Scientist: The target is the cell division protein ZapA from Bradymonadales: MSSQSTKTGSGRRAPTSVSDTASGSGPIQIEIRGQKMTIRSDRDATFVRSLARYIDHKAEELQSAAPSAPIDKLMMLASMNVAEELFEAREELHRMRVQLKETTETLVDLITQVEEA

The starting design is an antibody Fv, numbered sequentially along each chain: VH: DVQLQESGPSLVKPSQTLSLTCSVTGDSITRHRWSWIRKFPGNRLEYMGYVLGFGYPIYNPSLKSRISITRDTSKNQYYLDLNSVTTEDTATYYCANGYGSYWGQGTLVTVSA VL: DIVLTQSPATLSVTPGNSVSLSCRASQSSTGYVHWYQQKSHESPRLLIKFDTIRASGIPSRFSGSGSGTDFTLSINSVETEDFGMYFCQQDSGGKHTFGGGTKLEIK

In silico complex, binder last:
């Protein structure tokens, strides 16, 4: 029937002119190393493009060092670089959590000493 | 607590190779990127190149034919070699970690006959 | 190649006031802008990475903003320890370039 089935009987807004998707998934065009593609996402387009920008940046960096490398090789190396950065960020977060726990325990001890005095 | 320290000659003759060492403590050079950056007289900075954590080097194209950045993971050191120097290579040379979270103190290298 | 133009070359400010330092790229790129401080007789120090992310240990009075070709380092309520040189740097591909710097000095 319309782009959505009327068989369900669910409450639908009246079919109308070119009403856009209100807040659902939509196509977002990205470009990595000159290759354009469309990603369907319910996230903000600025955010989705920022993911593509970061990957493109890493691939471009590697392309400068290996100008003749095919794009699939560049993307594999870029993925490895991003994975490495992810692992390093996870380690740093773990260290910060440990430090925060130790600092909190010290502060609690100091507060307890003040209250007993 | 990551510390970097540059070492090497302070005077190099034209046409020779400038060789510097960066000694790293407090982190492994197999993590993060490790860079060489130089500051010319007159406060002009130039990013010379770096090595990625998995060992892949990336060089400034203006230096590509003259520069090599290598490392020795067993010594936790990385190196700069700059071939065929001229007086225009006189600068303070820095090693740096990551995007510049930690820097060495810098070493002045003068290229002079 | 991407040229970064920093302005003004020198900025005089009374401590307590806020300032904005400009970095303009000659063209847009996939690169990010990073900001560094260098005081006399010291090594550079990273302030902001990836356009807007404050580096570890950097006071919240420092912030980065901008996109495309126009980038700004803002310092709210300048303190006496903030005087010195400020450099922006971009990292498109392997072709990292620095701006010429802005000197922040006491008025």
């Amino acid at each position: 029937m319309s782009s959505q089935s009327t068989k369900t009987g669910s409450g639908r807004r009246a079919p109308t002119s070119v009403s856009d998707t209100a807040s659902g998934s939509g196509p977002i065009q990205i470009e990595i190393r000159g290759q354009k593609m469309t990603i369907r996402s319910d996230r903000d387009a600025t955010f989705v493009r920022s993911l593509a920008r970061y990957i493109d940046h890493k691939a471009e960096e590697l392309q400068s060092a290996a100008p003749s490398a095919p794009i699939d090789k560049l993307m594999m190396l870029a993925s490895m670089n991003v994975a490495e950065e992810l692992f390093e960020a996870r380690e740093e977060l773990h260290r910060m959590r440990v430090q925060l726990k130790e600092t909190t325990e010290t502060l609690v001890d100091l507060i307890t000493q003040v209250e007993e005095a | 607590d990551v510390q970097l320290q540059e070492s090497g000659p302070s005077l190099v003759k034209p046409s020779q190779t400038l060789s510097l060492t960066c000694s790293v403590t407090g982190d492994s050079i197999t993590r993060h990127r490790w860079s060489w950056i130089r500051k010319f007289p007159g406060n002009r900075l130039e990013y010379m190149g770096y090595v990625l954590g998995f060992g892949y080097p990336i060089y400034n194209p203006s230096l590509k034919s003259r520069i090599s950045i290598t490392r020795d993971t067993s010594k936790n050191q990385y190196y700069l070699d700059l071939n065929s120097v001229t007086t225009e290579d006189t600068a303070t040379y820095y090693c740096a970690n990551g995007y510049g979270s930690y820097w060495g103190q810098g070493t002045l290298v003068t290229v002079s006959a | 190649d991407i040229v970064l133009t920093q302005s003004p070359a020198t900025l005089s400010v009374t401590p307590g006031n806020s300032v904005s330092l400009s970095c303009r790229a000659s063209q847009s790129s996939t690169g990010y802008v990073h900001w560094y401080q260098q005081k006399s007789h010291e090594s550079p120090r990273l302030l902001i990475k990836f356009d807007t992310i404050r580096a570890s240990g950097i006071p919240s009075r420092f912030s980065g903003s901008g996109s495309g070709t126009d980038f700004t380092l803002s310092i709210n309520s300048v303190e006496t320890e903030d005087f010195g040189m400020y450099f922006c740097q971009q990292d498109s591909g392997g072709k990292h370039t620095f701006g010429g710097g802005t000197k922040l000095e006491i008025k």

How does it sit?

Colleague: Against a mostly helical surface. The light chain covers target Arg53, Tyr54, His57 and Glu60, while the heavy chain reaches Lys58, Glu61, Leu62 and the stretch from Asn81 to Glu91. All structures and binding effects here are computed predictions, not measurements.

Scientist: Heavy Leu52, in CDR-H2, grazes target Leu62 and Asn81. Does the Leu52Ile mutant hold on more tightly?

Colleague: Seemingly not; its predicted grip stays similar. Isoleucine brushes only Leu62, and two neighbouring contacts lapse. Such a marginal side chain apparently tolerates reshaping. The start remains the incumbent.

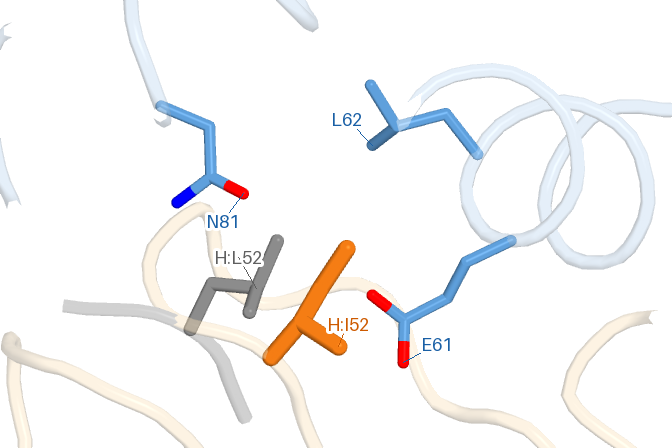
Heavy Leu52Ile near Glu61, Leu62 and Asn81, with the old side chain gray, the new one orange and target residues blue. Only one of the repeated predictions is pictured each time, with dashes for its possible hydrogen bonds; the text goes by what most predictions agree on, which may be fewer bonds.

Scientist: Light Ser92, in CDR-L3, just reaches target Glu60. After Ser92Tyr, how well does the antibody bind?

Colleague: Probably about as well as before, by prediction. The ring rests against Glu60, but light Thr30 trades its hydrogen bond there for one to target Arg53. Gains and losses may cancel.

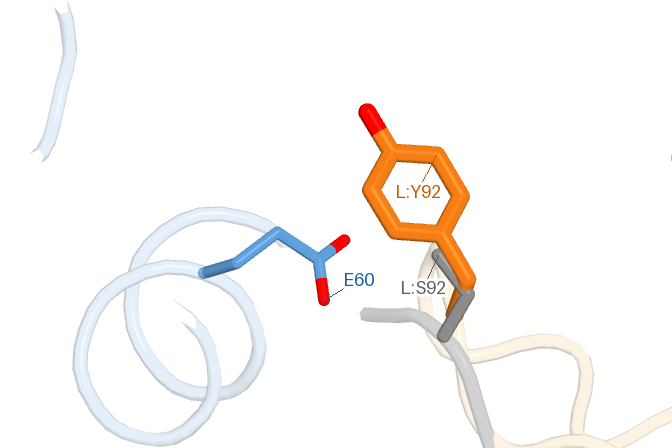
Light Ser92Tyr beside target Glu60.

Scientist: Light Tyr32, in CDR-L1, lies against target Arg53, Tyr54 and His57. Tell me whether Tyr32Phe affects binding.

Colleague: It seems to: predicted binding weakens. Phenylalanine touches the same three residues, so packing doesn't explain the loss. The missing hydroxyl may matter.

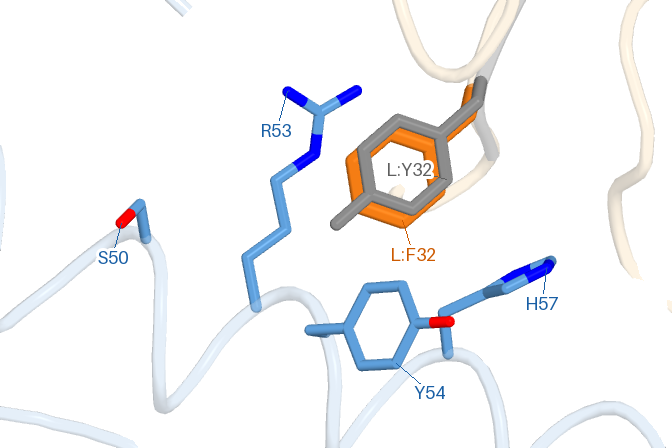
Light Tyr32Phe with target Ser50, Arg53, Tyr54 and His57.

Scientist: Heavy Tyr99, in CDR-H3, hydrogen-bonds to target Lys58. Is Tyr99Arg enhancing, neutral or detrimental for affinity?

Colleague: Neutral, as modelled. Arginine puts positive charge near Lys58, and heavy Arg33 loses its salt bridge to target Glu61. A new hydrogen bond from light His96 to Glu61 may compensate.

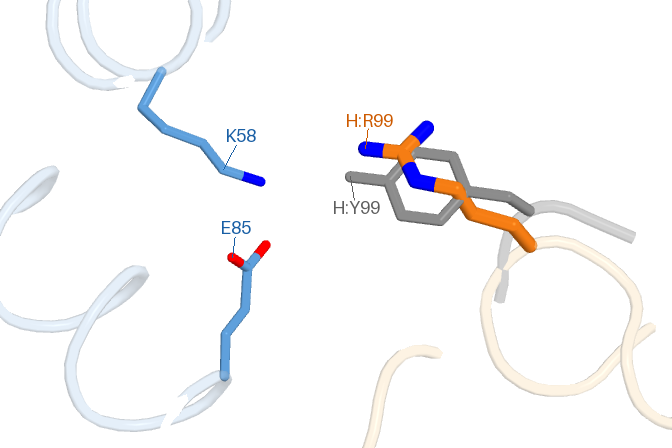
Heavy Tyr99Arg with target Lys58 and Glu85.

Scientist: Back to light Tyr32 and its contacts with target Arg53, Tyr54 and His57. Explain what Tyr32Met does.

Colleague: It greatly impairs predicted binding. No reliable bound arrangement emerges, so I can't describe new contacts. Presumably a flexible hydrophobic chain cannot replace a flat ring.

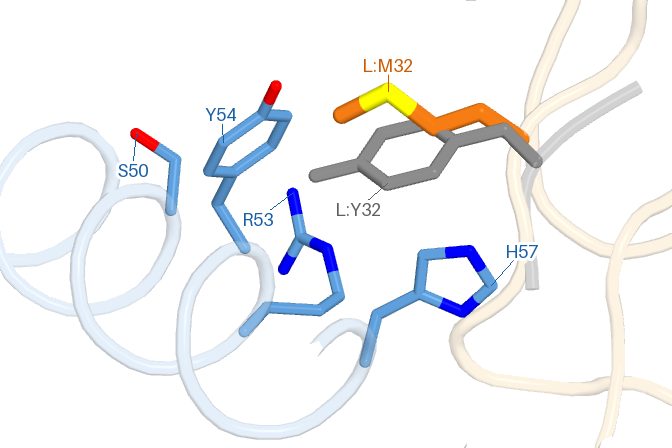
Light Tyr32Met with target Ser50, Arg53, Tyr54 and His57.

Scientist: Does light Tyr32Thr, at that same patch, give a tighter hold?

Colleague: Seemingly not; the computed grip loosens drastically, and the antibody's placement is again uncertain. Threonine has a hydroxyl, but is probably too short to deliver it or span the patch.

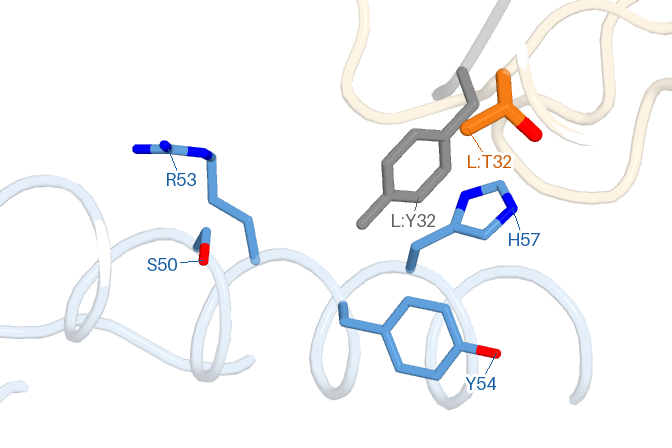
Light Tyr32Thr with target Ser50, Arg53, Tyr54 and His57.

Scientist: Light Asp51, in CDR-L2, forms a salt bridge with target Arg53. How well does the Asp51Gln mutant bind?

Colleague: About as well as the incumbent, the prediction says. Glutamine hardly reaches Arg53, while light Ser92 and His96 gain hydrogen bonds to target Glu60 and Glu61. The bridge looks replaceable.

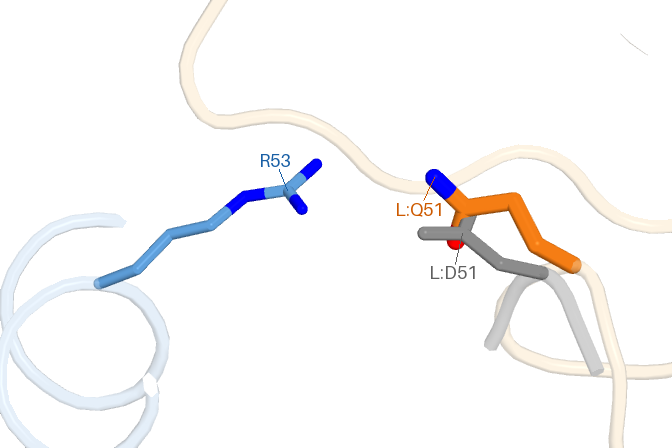
Light Asp51Gln beside target Arg53.

Scientist: Heavy Phe54, in CDR-H2, leans on target Asn81, and its backbone bonds to Glu84. Does Phe54Lys affect binding?

Colleague: It doesn't appear to in the model. Lysine finds no lasting partner, and contacts shuffle elsewhere, including a new salt bridge from heavy Arg31 to target Glu88. That may offset the loss. The start is still the incumbent.

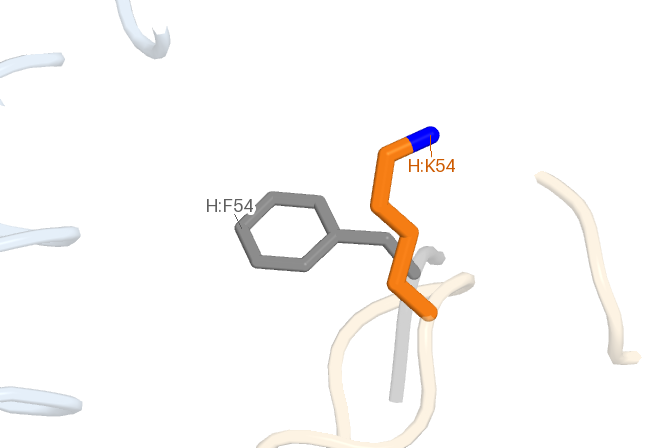
Heavy Phe54Lys, with the old binder overlaid on the new pose and no target residue near enough to draw.

Scientist: Heavy His32, in CDR-H1, touches target Glu88 and hydrogen-bonds to it through both side chain and backbone. Classify His32Arg.

Colleague: Enhancing, by prediction. Arginine still lies against Glu88 and now forms a salt bridge with it, while light His96 bonds to target Glu61. A dependable positive charge likely suits this acidic stretch, despite target Arg95 nearby. This mutant becomes the incumbent.

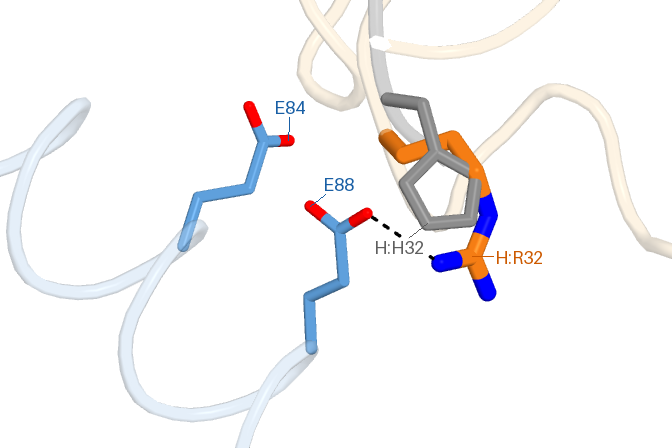
Heavy His32Arg with target Glu84 and Glu88.

Scientist: With heavy Arg32 now paired to target Glu88, explain what Arg32Phe does.

Colleague: It impairs modelled binding. The ring spreads over target Glu84, Glu85 and Glu88, but this position's salt bridge goes, as does the light His96 bond. Although heavy Arg31 picks up Glu88, nonpolar bulk seems a poor match for three carboxylates. Arginine stays.

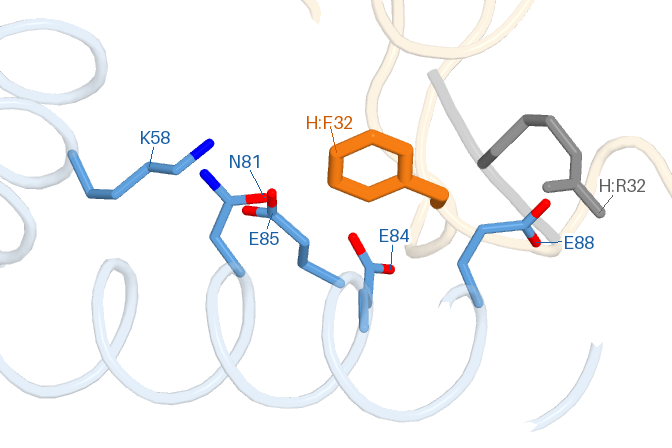
Heavy Arg32Phe with target Lys58, Asn81, Glu84, Glu85 and Glu88.

Scientist: Light Asp91, in CDR-L3, touches and hydrogen-bonds to target His57, close to the like-charged Glu61. Does Asp91Asn tighten the hold?

Colleague: Seemingly not; the expected grip is similar. Asparagine still touches His57 and bonds to Glu61 instead, while light His96 loses its own Glu61 bond. Relieving the repulsion may just balance those lost bonds.

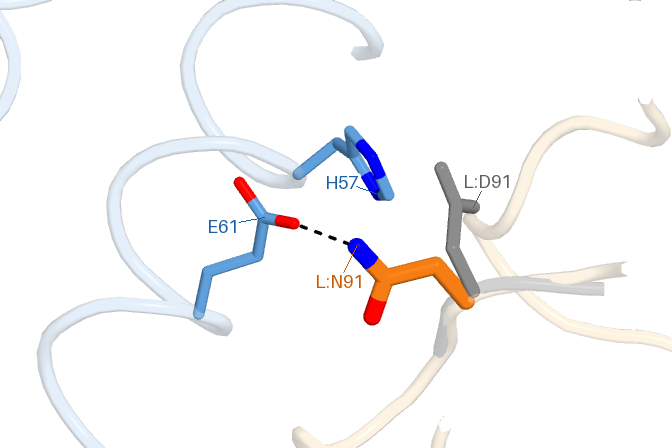
Light Asp91Asn with target His57 and Glu61.

Scientist: Light Gly31, in CDR-L1, bonds to target Arg53 through its backbone. After Gly31Glu, how is binding?

Colleague: Probably poorer than the incumbent's, as computed. Glutamate bonds to target His57 but sits near Glu60, which loses its bond to light Thr30. The glycine's Arg53 link goes too. Charge repulsion is a plausible cause.

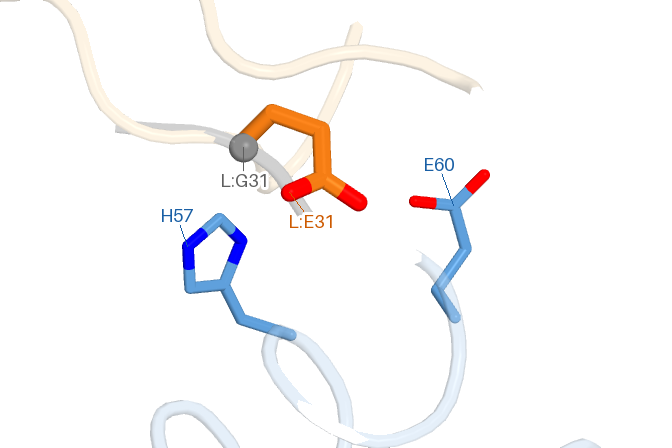
Light Gly31Glu with target His57 and Glu60.

Scientist: In the incumbent, heavy Gly53 of CDR-H2 makes a backbone hydrogen bond to target Glu84. Tell me whether Gly53Ala matters.

Colleague: It seems to: modelled binding weakens. Alanine presses on Glu84 without that bond, and heavy Leu52, Tyr56 and Tyr99 lose contacts with target Asn81, Leu77 and Glu85, respectively. Even a methyl group may displace the loop.

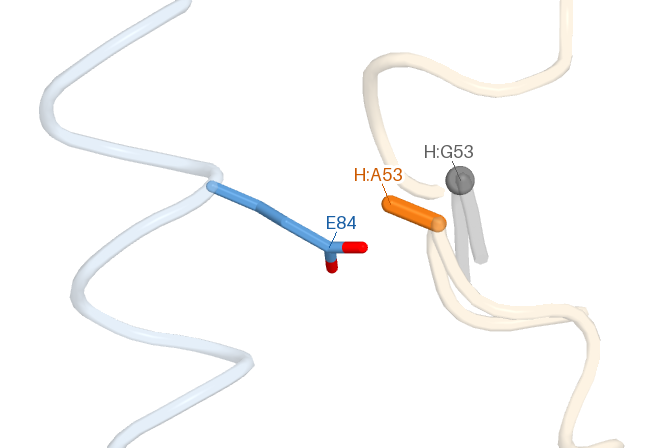
Heavy Gly53Ala beside target Glu84.

Scientist: Light Tyr32 covers target Arg53, Tyr54 and His57, and in the incumbent also hydrogen-bonds to the Tyr54 backbone. How would you classify Tyr32Asn?

Colleague: Strongly detrimental, in the prediction. Asparagine keeps no consistent contact, light Thr30 and Gly31 lose their bonds, and the heavy chain gains contacts around target Leu62 and Ser64. Taken together, the substitutions here suggest that the ring anchors the loop and its hydroxyl adds to the hold.

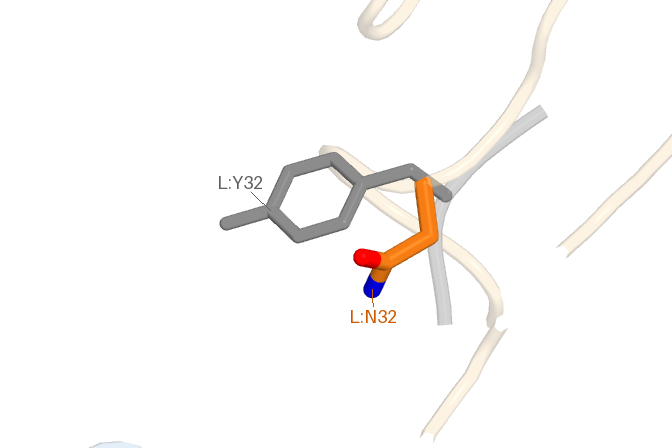
Light Tyr32Asn, with the old binder overlaid on the new pose and no target residue near enough to draw.

Scientist: Returning to heavy Gly53 and its backbone bond to target Glu84, what does Gly53Ile do?

Colleague: It impairs computed binding. Isoleucine contacts target Asn81 and Glu84, but both it and heavy Phe54 lack the backbone bonds to Glu84. As with alanine, a side chain seems to prevent close approach.

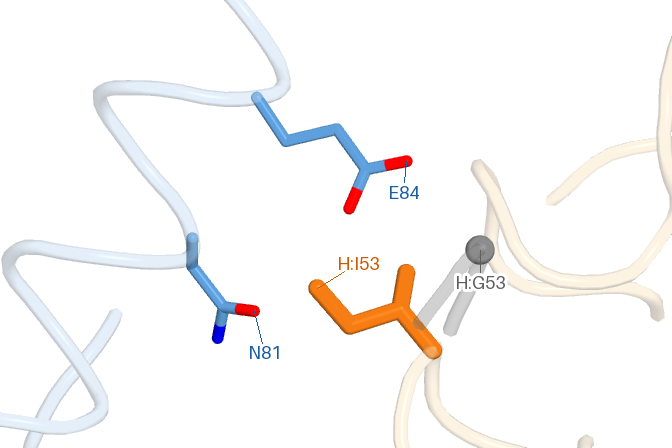
Heavy Gly53Ile with target Asn81 and Glu84.

Scientist: Light Asp91 bonds to target His57 and sits near Glu61. Does the Asp91Glu mutant hold on more tightly?

Colleague: Seemingly yes, in the model. Glutamate keeps both the His57 bond and the like-charge proximity. Light Gly93 moves its backbone bond from target Glu60 to Glu61, light Thr30 gains one to Arg53, and heavy Ile58 meets Leu62. Since asparagine changes little, the extra length may be what lets the loops settle. This becomes the incumbent.

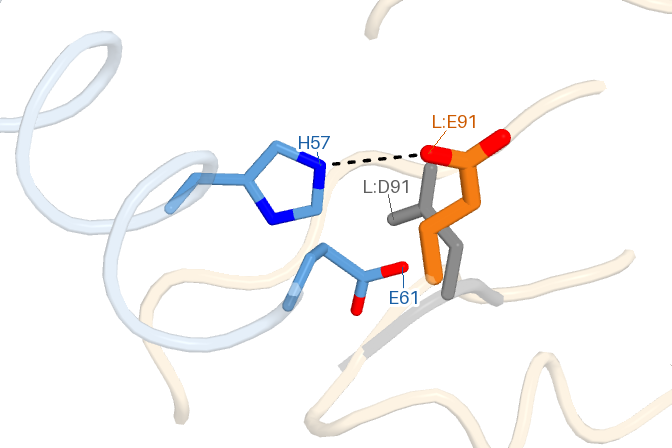
Light Asp91Glu with target His57 and Glu61.

Scientist: Which design is best overall?

Colleague: Heavy His32Arg/light Asp91Glu. It is predicted to bind far better than the start, with moderate confidence in the interface. Its sequence is: VH: DVQLQESGPSLVKPSQTLSLTCSVTGDSITRRRWSWIRKFPGNRLEYMGYVLGFGYPIYNPSLKSRISITRDTSKNQYYLDLNSVTTEDTATYYCANGYGSYWGQGTLVTVSA VL: DIVLTQSPATLSVTPGNSVSLSCRASQSSTGYVHWYQQKSHESPRLLIKFDTIRASGIPSRFSGSGSGTDFTLSINSVETEDFGMYFCQQESGGKHTFGGGTKLEIK

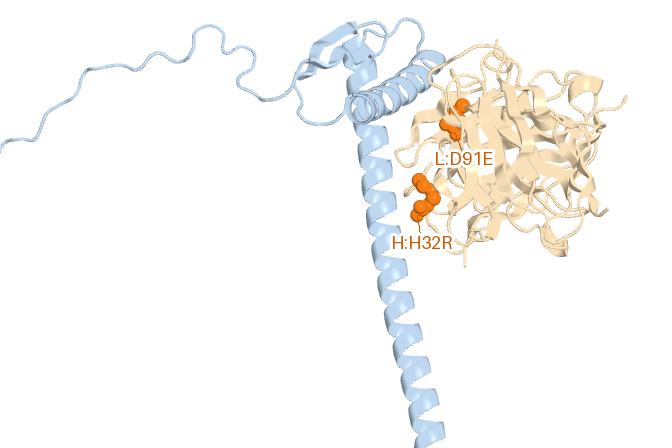
The whole final complex, with the target pale blue, the binder pale orange and the substituted side chains as orange spheres.

Scientist: So what does this target want from a binder?

Colleague: The predictions favor tyrosine at light 32, with ring and hydroxyl, against target Arg53, Tyr54 and His57. They favor arginine at heavy 32 for target Glu88, glutamate at light 91 for His57, and glycine at heavy 53 so that the backbone can reach Glu84. Around these, target Glu61 takes hydrogen bonds from heavy Tyr50 and CDR-L3, and Leu62 meets heavy Tyr56 and Ile58.

Heavy 52, 54 and 99 and light 51 and 92 each tolerate the one substitution tried, without predicted gain. The models disfavor giving up the light 32 tyrosine, adding bulk at heavy 53, putting an acid at light 31 beside target Glu60, and trading the heavy 32 charge for a nonpolar ring.